User: How can a small protein hold on to a site that combines an exposed strand edge, whose backbone needs hydrogen-bond partners, with a nonpolar patch that needs covering? The target is a class I SAM-dependent RNA methyltransferase from Terriglobia, possibly a single domain of it.

Target sequence: MVEGLVEEVVGEMAGETALDLYAGVGLFSLPLAKRFGKVTAVESNPSAVHDLQYNAAEHGVEVEAQRMQAEQYLGGLTAAPEVIVADPPRSGLGKNVTKHLARLKAPKLVLVSCDPATLARDLGALTAAGYGLKRMTVVDLFPQTFHVEVVAELGLG

Starting 64-residue minibinder: MPKGNYEIRVEGDTLFVTLWPSTDEEDVKEALEEAEEVAEANGIYFERESFEQYFPVYLVILNQ

A model of the two together, with the target as the first chain:
């Protein structure tokens, strides 16, 4: 169930600042907003941003939506949030995004992926940059099909 | 709750298999076997190859 995935990504995390780097319609941003004082949601698709803002209003939560590509947003960011959640497209984070994440050094990253090769590449880049894998959860979202998602939590160290 | 150096749980129709830094190669093998048993017991279709694809990724990262 999508609810189980959201619980796995957001869990018991709480704090002051969180960034949802590929926010979509706010699947993670909205529950993060219940646990963090400020949530920024980055999403380049205008329809998705519109739906995210509508969904945030409907759920009575505050989310700062930034209509930008992830690389573009990160390139202008100088202060790391406490947590970055990333559910990138099938192609993954990519070299430039991982470089920015390594520069920013947010103490916690939560990466969601559905492709083993892309996950290996992204985790390899992040661990080479000083992140450590703290847990990896494989989630079977649909019991009658092969829809598997992976949640990887990384921390500095 | 962790079982050994991994955790397997079901919530509704969703199977979760969690690995930590303490999970070694033998633990990964055991987790896979138990995940299949748990899935079958709960009527969840278990595609062993789909789950197995992620365990080599995990083991490579641990050895770095």
């Amino acid at each position: 169930m999508v609810e189980g995935l959201v619980e796995e990504v957001v869990g018991e995390m709480a704090g002051e600042t969180a960034l949802d780097l590929y926010a979509g319609v706010g699947l993670f941003s909205l529950p993060l907003a219940k646990r963090f004082g400020k949530v920024t949601a980055v999403e380049s698709n205008p329809s998705a941003v519109h739906d995210l803002q509508y969904n945030a209003a409907e759920h009575g939560v505050e989310v700062e939506a930034q209509r930008m590509q992830a690389e573009q947003y990160l390139g202008g960011l100088t202060a790391a949030p406490e947590v970055i959640v990333a559910d990138p497209p099938r192609s993954g984070l990519g070299k430039n995004v991982t470089k920015h994440l390594a520069r920013l050094k947010a103490p916690k990253l939560v990466l969601v992926s559905c492709d083993p090769a892309t996950l290996a590449r992204d985790l390899g880049a992040l661990t080479a940059a000083g992140y450590g894998l703290k847990r990896m959860t494989v989630v079977d979202l649909f019991p009658q099909t092969f829809h598997v998602e992976v949640v990887a939590e990384l921390g500095l160290g | 709750m962790p079982k050994g150096n991994y955790e397997i749980r079901v919530e509704g129709d969703t199977l979760f298999v969690t690995l930590w830094p303490s999970t070694d190669e033998e633990d990964v093998k055991e987790a896979l076997e138990e995940a299949e048993e748990v899935a079958e017991a709960n009527g969840i279709y278990f595609e062993r190859e789909s789950f197995e694809q992620y365990f080599p990724v995990y083991l490579v990262i641990l050895n770095q």

Reply: The binder pairs its second strand with the target's Met136 to Asp140 and lays its second helix across target residues including Pro116, Leu123 and Leu133. All structures and binding effects here are inferred by computation, not measured.

User: If the binder carries Val17→Tyr and Gln64→Asn, does binding get stronger?

Reply: No, it is predicted to weaken. In the binder's second strand, Tyr17 keeps valine's backbone hydrogen bond to target Val138 and adds side-chain contact there. At the binder's tail, the shorter Asn64 loses the hydrogen bond to target Thr127, and packing against target Pro143 and Arg135 also diminishes. Either replacement could be responsible. The starting design remains the current lead.

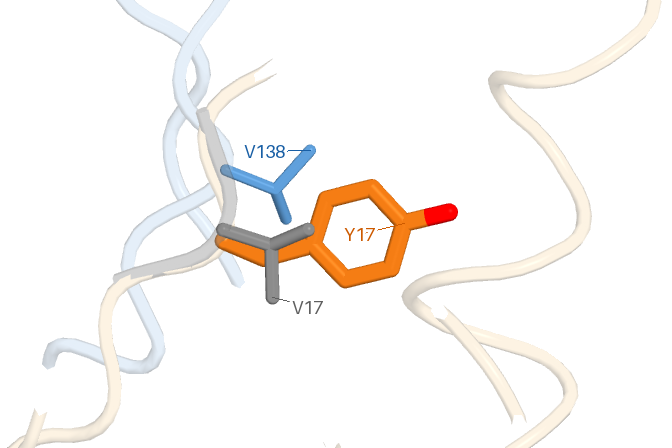
Val17→Tyr beside target Val138, with the old side chain gray, the new one orange and target residues blue. Here and below, any dashes link polar atoms that lie close in one sampled model; the text follows the consensus of the predictions, so the two can differ.

User: Assume Glu47→Asp is introduced. Is binding predicted to drop?

Reply: No, it is predicted to rise. Glu47, in a binder loop, rests against target Phe146, whereas Asp47 only grazes the target near Asp140. Binder Tyr45 and Ser50 gain contact with target Phe142 and Val148 respectively, while contacts with target Pro143 are lost. The charge is unchanged, so the shorter side chain may let the loop settle differently. This variant becomes the current lead.

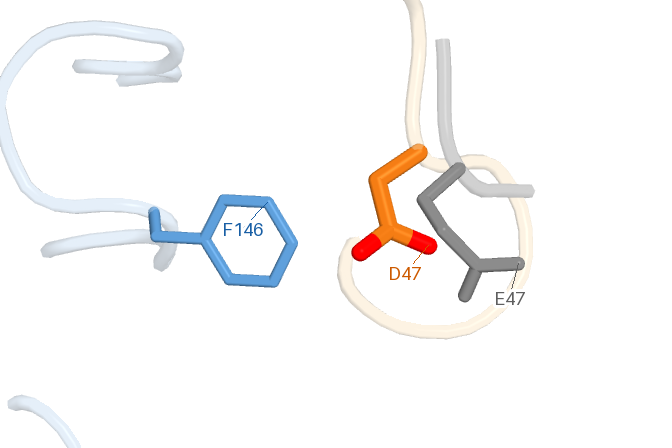
Glu47→Asp with target Phe146.

User: Does Ser50→Leu disrupt association with the target?

Reply: No, modelled association is essentially unaffected. Ser50, in the binder's second helix, touches target Val148, and leucine also reaches Phe142 and His147. The contacts do not explain why that wider reach brings no benefit. Serine stays.

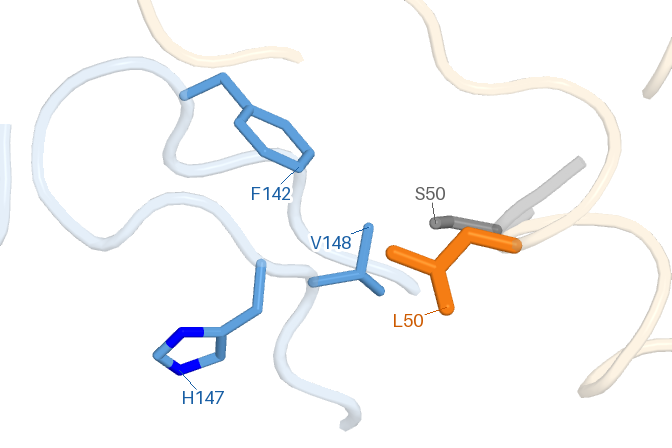
Ser50→Leu with target Phe142, His147 and Val148.

User: Does Gln53→Phe leave the target bound more firmly than the current lead does?

Reply: No, less firmly, according to the prediction. Both side chains lie against target Pro116 from the binder's second helix, so the ring finds no new partner, while binder Tyr45 shifts from target Phe142 to Phe146. A flexible, polar residue may suit this spot better, and glutamine is kept.

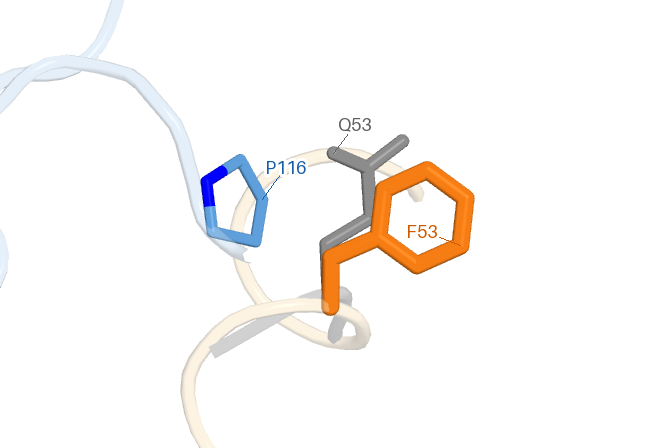
Gln53→Phe with target Pro116.

User: Are Pro56→Asp and Leu62→Ile tolerated together without loss of affinity?

Reply: Yes, and predicted affinity even improves greatly. Both lie in the binder's second helix. Ile62 meets target Leu133, where leucine has no stable contact, and position 56 has no lasting partner before or after. Binder Tyr54 and Phe55 gain packing against target Val138, though binder Thr18 loses some against target Thr137. Removing proline may regularize the helix, and isoleucine may fit the nonpolar patch better, but neither effect is isolated. Both replacements enter the current lead.

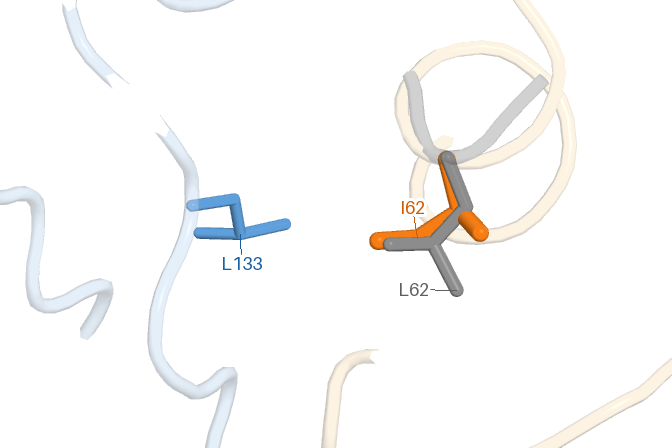
Leu62→Ile with target Leu133.

User: If the binder carries Tyr45→Pro, does it bind more strongly?

Reply: No, predicted binding stays about the same. In this binder loop, tyrosine contacts target Phe142, and proline contacts both Phe142 and Phe146. A small nonpolar ring apparently serves as well as an aromatic one. The current lead keeps tyrosine.

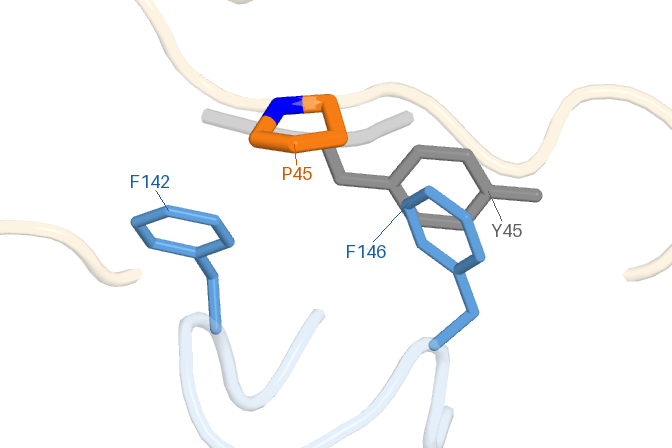
Tyr45→Pro with target Phe142 and Phe146.

User: Suppose Val17→Asp is introduced. Is binding expected to drop?

Reply: Yes, it is expected to drop sharply. Binder Val17 pairs with the backbone of target Val138, but the variant cannot be placed reliably, so its contacts are unknown. Aspartate forms strands poorly and would put a charge beside a nonpolar residue, either of which could undermine the pairing. Valine stays.

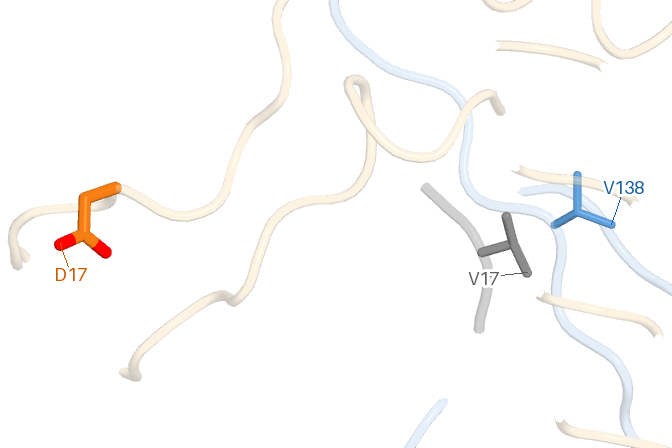
Val17→Asp, overlaid on the current lead's pose, with target Val138.

User: Does combining Val17→Tyr with Asp47→Val disrupt association?

Reply: Yes, computed association is severely disrupted. Binder Tyr17 retains the backbone bond to target Val138. Binder Val47 sits against target Phe146 and Val148, where aspartate only skims the surface, and binder Tyr45 loses target Phe142. Both variants containing Tyr17 fare worse, which casts suspicion on its bulk, but it never appears alone, and losing Asp47 may matter too. Neither replacement is kept.

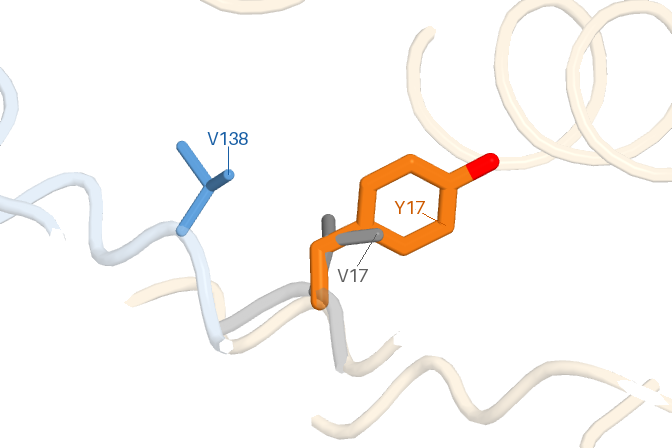
Val17→Tyr with target Val138.

User: I wonder whether Tyr54→Phe holds the target more firmly than the current lead does.

Reply: No, about as firmly in the prediction. From the binder's second helix, Tyr54 hydrogen-bonds to the backbone of target Cys114 and Asp115 and nestles among Pro116, Leu119, Val138, Val148 and Val150. Phenylalanine touches all of these but lacks the hydroxyl and its bonds. Those bonds may only repay the cost of taking the hydroxyl out of water. The current lead is unchanged.

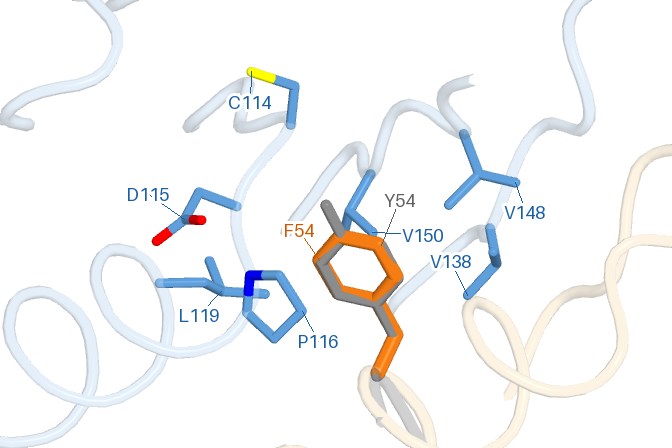
Tyr54→Phe with target Cys114, Asp115, Pro116, Leu119, Val138, Val148 and Val150.

User: Are Leu15→Val and Pro21→Asp tolerated without loss of affinity?

Reply: Yes, with predicted affinity about unchanged. In the binder's second strand, Val15 loses leucine's backbone bond to target Asp140. In the following loop, Asp21 keeps proline's contact with target Lys134 and adds a backbone bond, plausibly through the amide hydrogen that proline lacks. Loss and gain may cancel, and neither replacement is adopted.

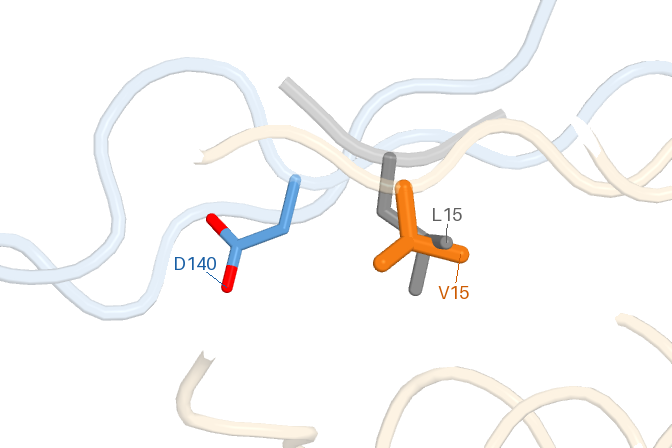
Leu15→Val with target Asp140.

User: With Thr14→Arg and Phe16→Asn, does binding get stronger?

Reply: No, it is predicted to weaken instead. Both sit in the binder's second strand. Arg14 trades threonine's hydrogen bond to the backbone of target Met1 for packing against Met1 and Gly4. Asn16 hydrogen-bonds to target Glu8 and still touches Val139, but gives up phenylalanine's coverage of Gly4 and Thr137. Binder Glu11 also ends up near the like-charged target Glu8. Losing the ring is a plausible cause, though arginine may contribute. Both replacements are dropped.

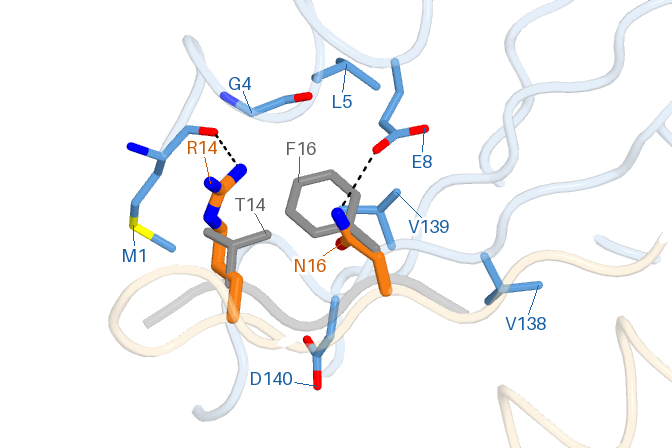
Phe16→Asn and Thr14→Arg with target Met1, Gly4, Leu5, Glu8, Val138, Val139 and Asp140.

User: Assume Tyr54→His and Ile62→Met are introduced. Is binding predicted to fall?

Reply: No, it is predicted to stay level. Binder His54 retains only target Pro116 and Val150 from tyrosine's partners, while binder Met62 meets target Leu133 as isoleucine does. The contacts do not explain why the smaller footprint costs nothing overall. The current lead stands.

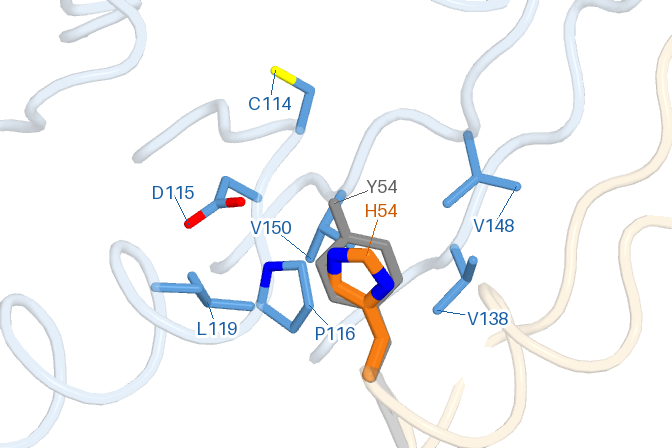
Tyr54→His with target Cys114, Asp115, Pro116, Leu119, Val138, Val148 and Val150.

User: Does Glu40→Lys disrupt association?

Reply: No, modelled association is about the same. This position in the binder's first helix has no persistent target contact with either charge, which probably explains the indifference. The bond from binder Thr14 to target Met1 disappears without evident cost. Glutamate stays.

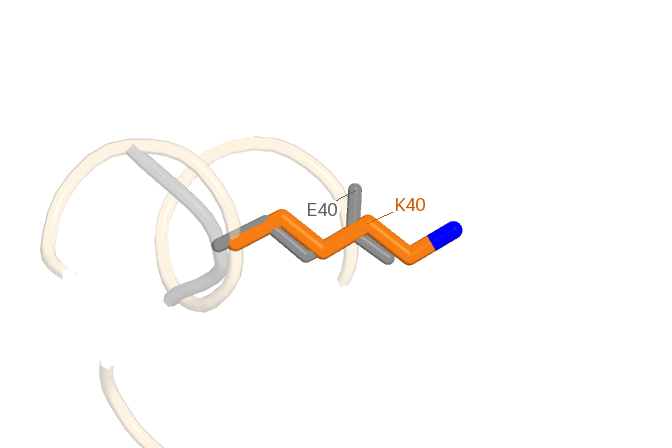
Glu40→Lys, with no target residue near enough to be drawn.

User: Do Asp13→Pro and Leu15→Met leave the target more firmly bound than the current lead does?

Reply: No, the predicted hold is about equally firm. In the loop before the binder's second strand, Pro13 gives up aspartate's hydrogen bond to target Gln144 and only brushes Asp140 and Phe142. Binder Met15 preserves the backbone bond to target Asp140. The loop's bond seems dispensable here, but neither replacement is carried forward.

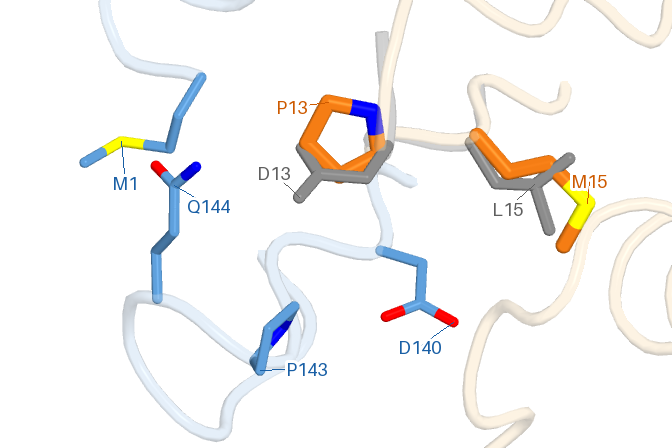
Asp13→Pro and Leu15→Met with target Met1, Asp140, Pro143 and Gln144.

User: Can the binder take Arg9→Gln and Leu19→Gln without losing affinity?

Reply: No, predicted affinity falls. Arg9, in the binder's first strand, forms a salt bridge with target Glu8, which neutral glutamine hardly reaches. In the second strand, Gln19 keeps leucine's backbone bond to target Met136. The missing charge pair is a likely cause, although greater polarity at position 19 could also hurt. Arginine and leucine stay.

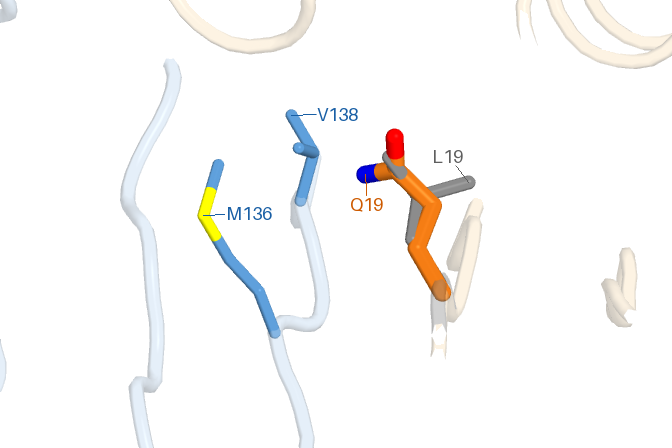
Leu19→Gln with target Met136 and Val138.

User: If the binder carries Tyr54→Met and Tyr58→Phe, does binding get stronger?

Reply: Yes, it is predicted to strengthen. In the binder's second helix, Met54 loses tyrosine's hydrogen bonds and its contact with target Leu119, but fits against Cys114, Asp115, Pro116, Val138, Val148 and Val150. Binder Phe58 covers target Leu133 and Met136 as tyrosine does. Shedding hydroxyls may make this face easier to bury, and methionine's flexibility may help, though neither replacement can be credited alone. Both join the current lead.

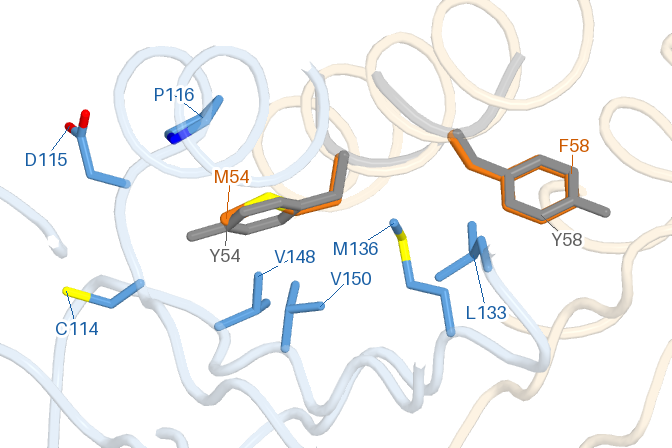
Tyr54→Met and Tyr58→Phe with target Cys114, Asp115, Pro116, Leu133, Met136, Val148 and Val150.

User: Which design comes out best overall?

Reply: The one carrying Glu47→Asp, Tyr54→Met, Pro56→Asp, Tyr58→Phe and Leu62→Ile. It is predicted to bind far better than the starting design, and its interface is modelled with confidence.

Final sequence: MPKGNYEIRVEGDTLFVTLWPSTDEEDVKEALEEAEEVAEANGIYFDRESFEQMFDVFLVIINQ

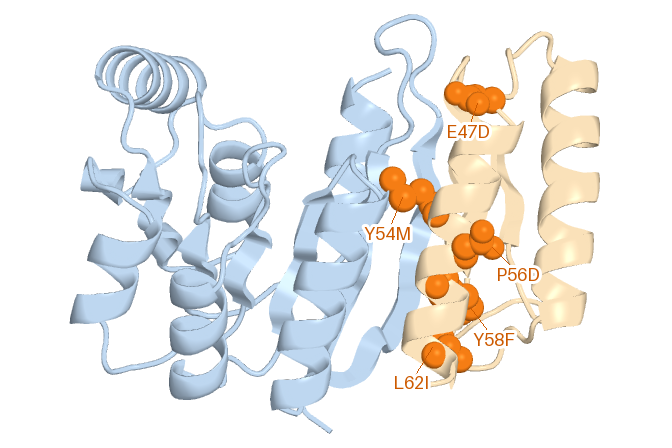
The whole final complex, with the target pale blue, the binder pale orange and side chains that differ from the start as orange spheres.

User: What does this target want from a binder?

Reply: The predictions favor a paired strand beside a largely nonpolar helix face. Binder Leu15, Val17 and Leu19 bond to the backbone of target Asp140, Val138 and Met136, with valine faring best of the residues tried at position 17. They also favor keeping binder Phe16 over target Gly4, Thr137 and Val139, and binder Arg9 opposite target Glu8, although both inferences come from paired replacements.

On the binder's helix, they favor hydrophobic Met54 near target Pro116 and Val150, with Phe58 and Ile62 against target Leu133, in a design without proline at position 56. In the preceding binder loop, aspartate is preferred to glutamate at position 47.

The binder choices to avoid, by these predictions, are aspartate at 17 and phenylalanine at 53, and less certainly tyrosine at 17, a small polar residue at 16 and loss of the positive charge at 9. Extra contacts alone, as with binder Leu50 or Pro45, do not ensure stronger predicted binding.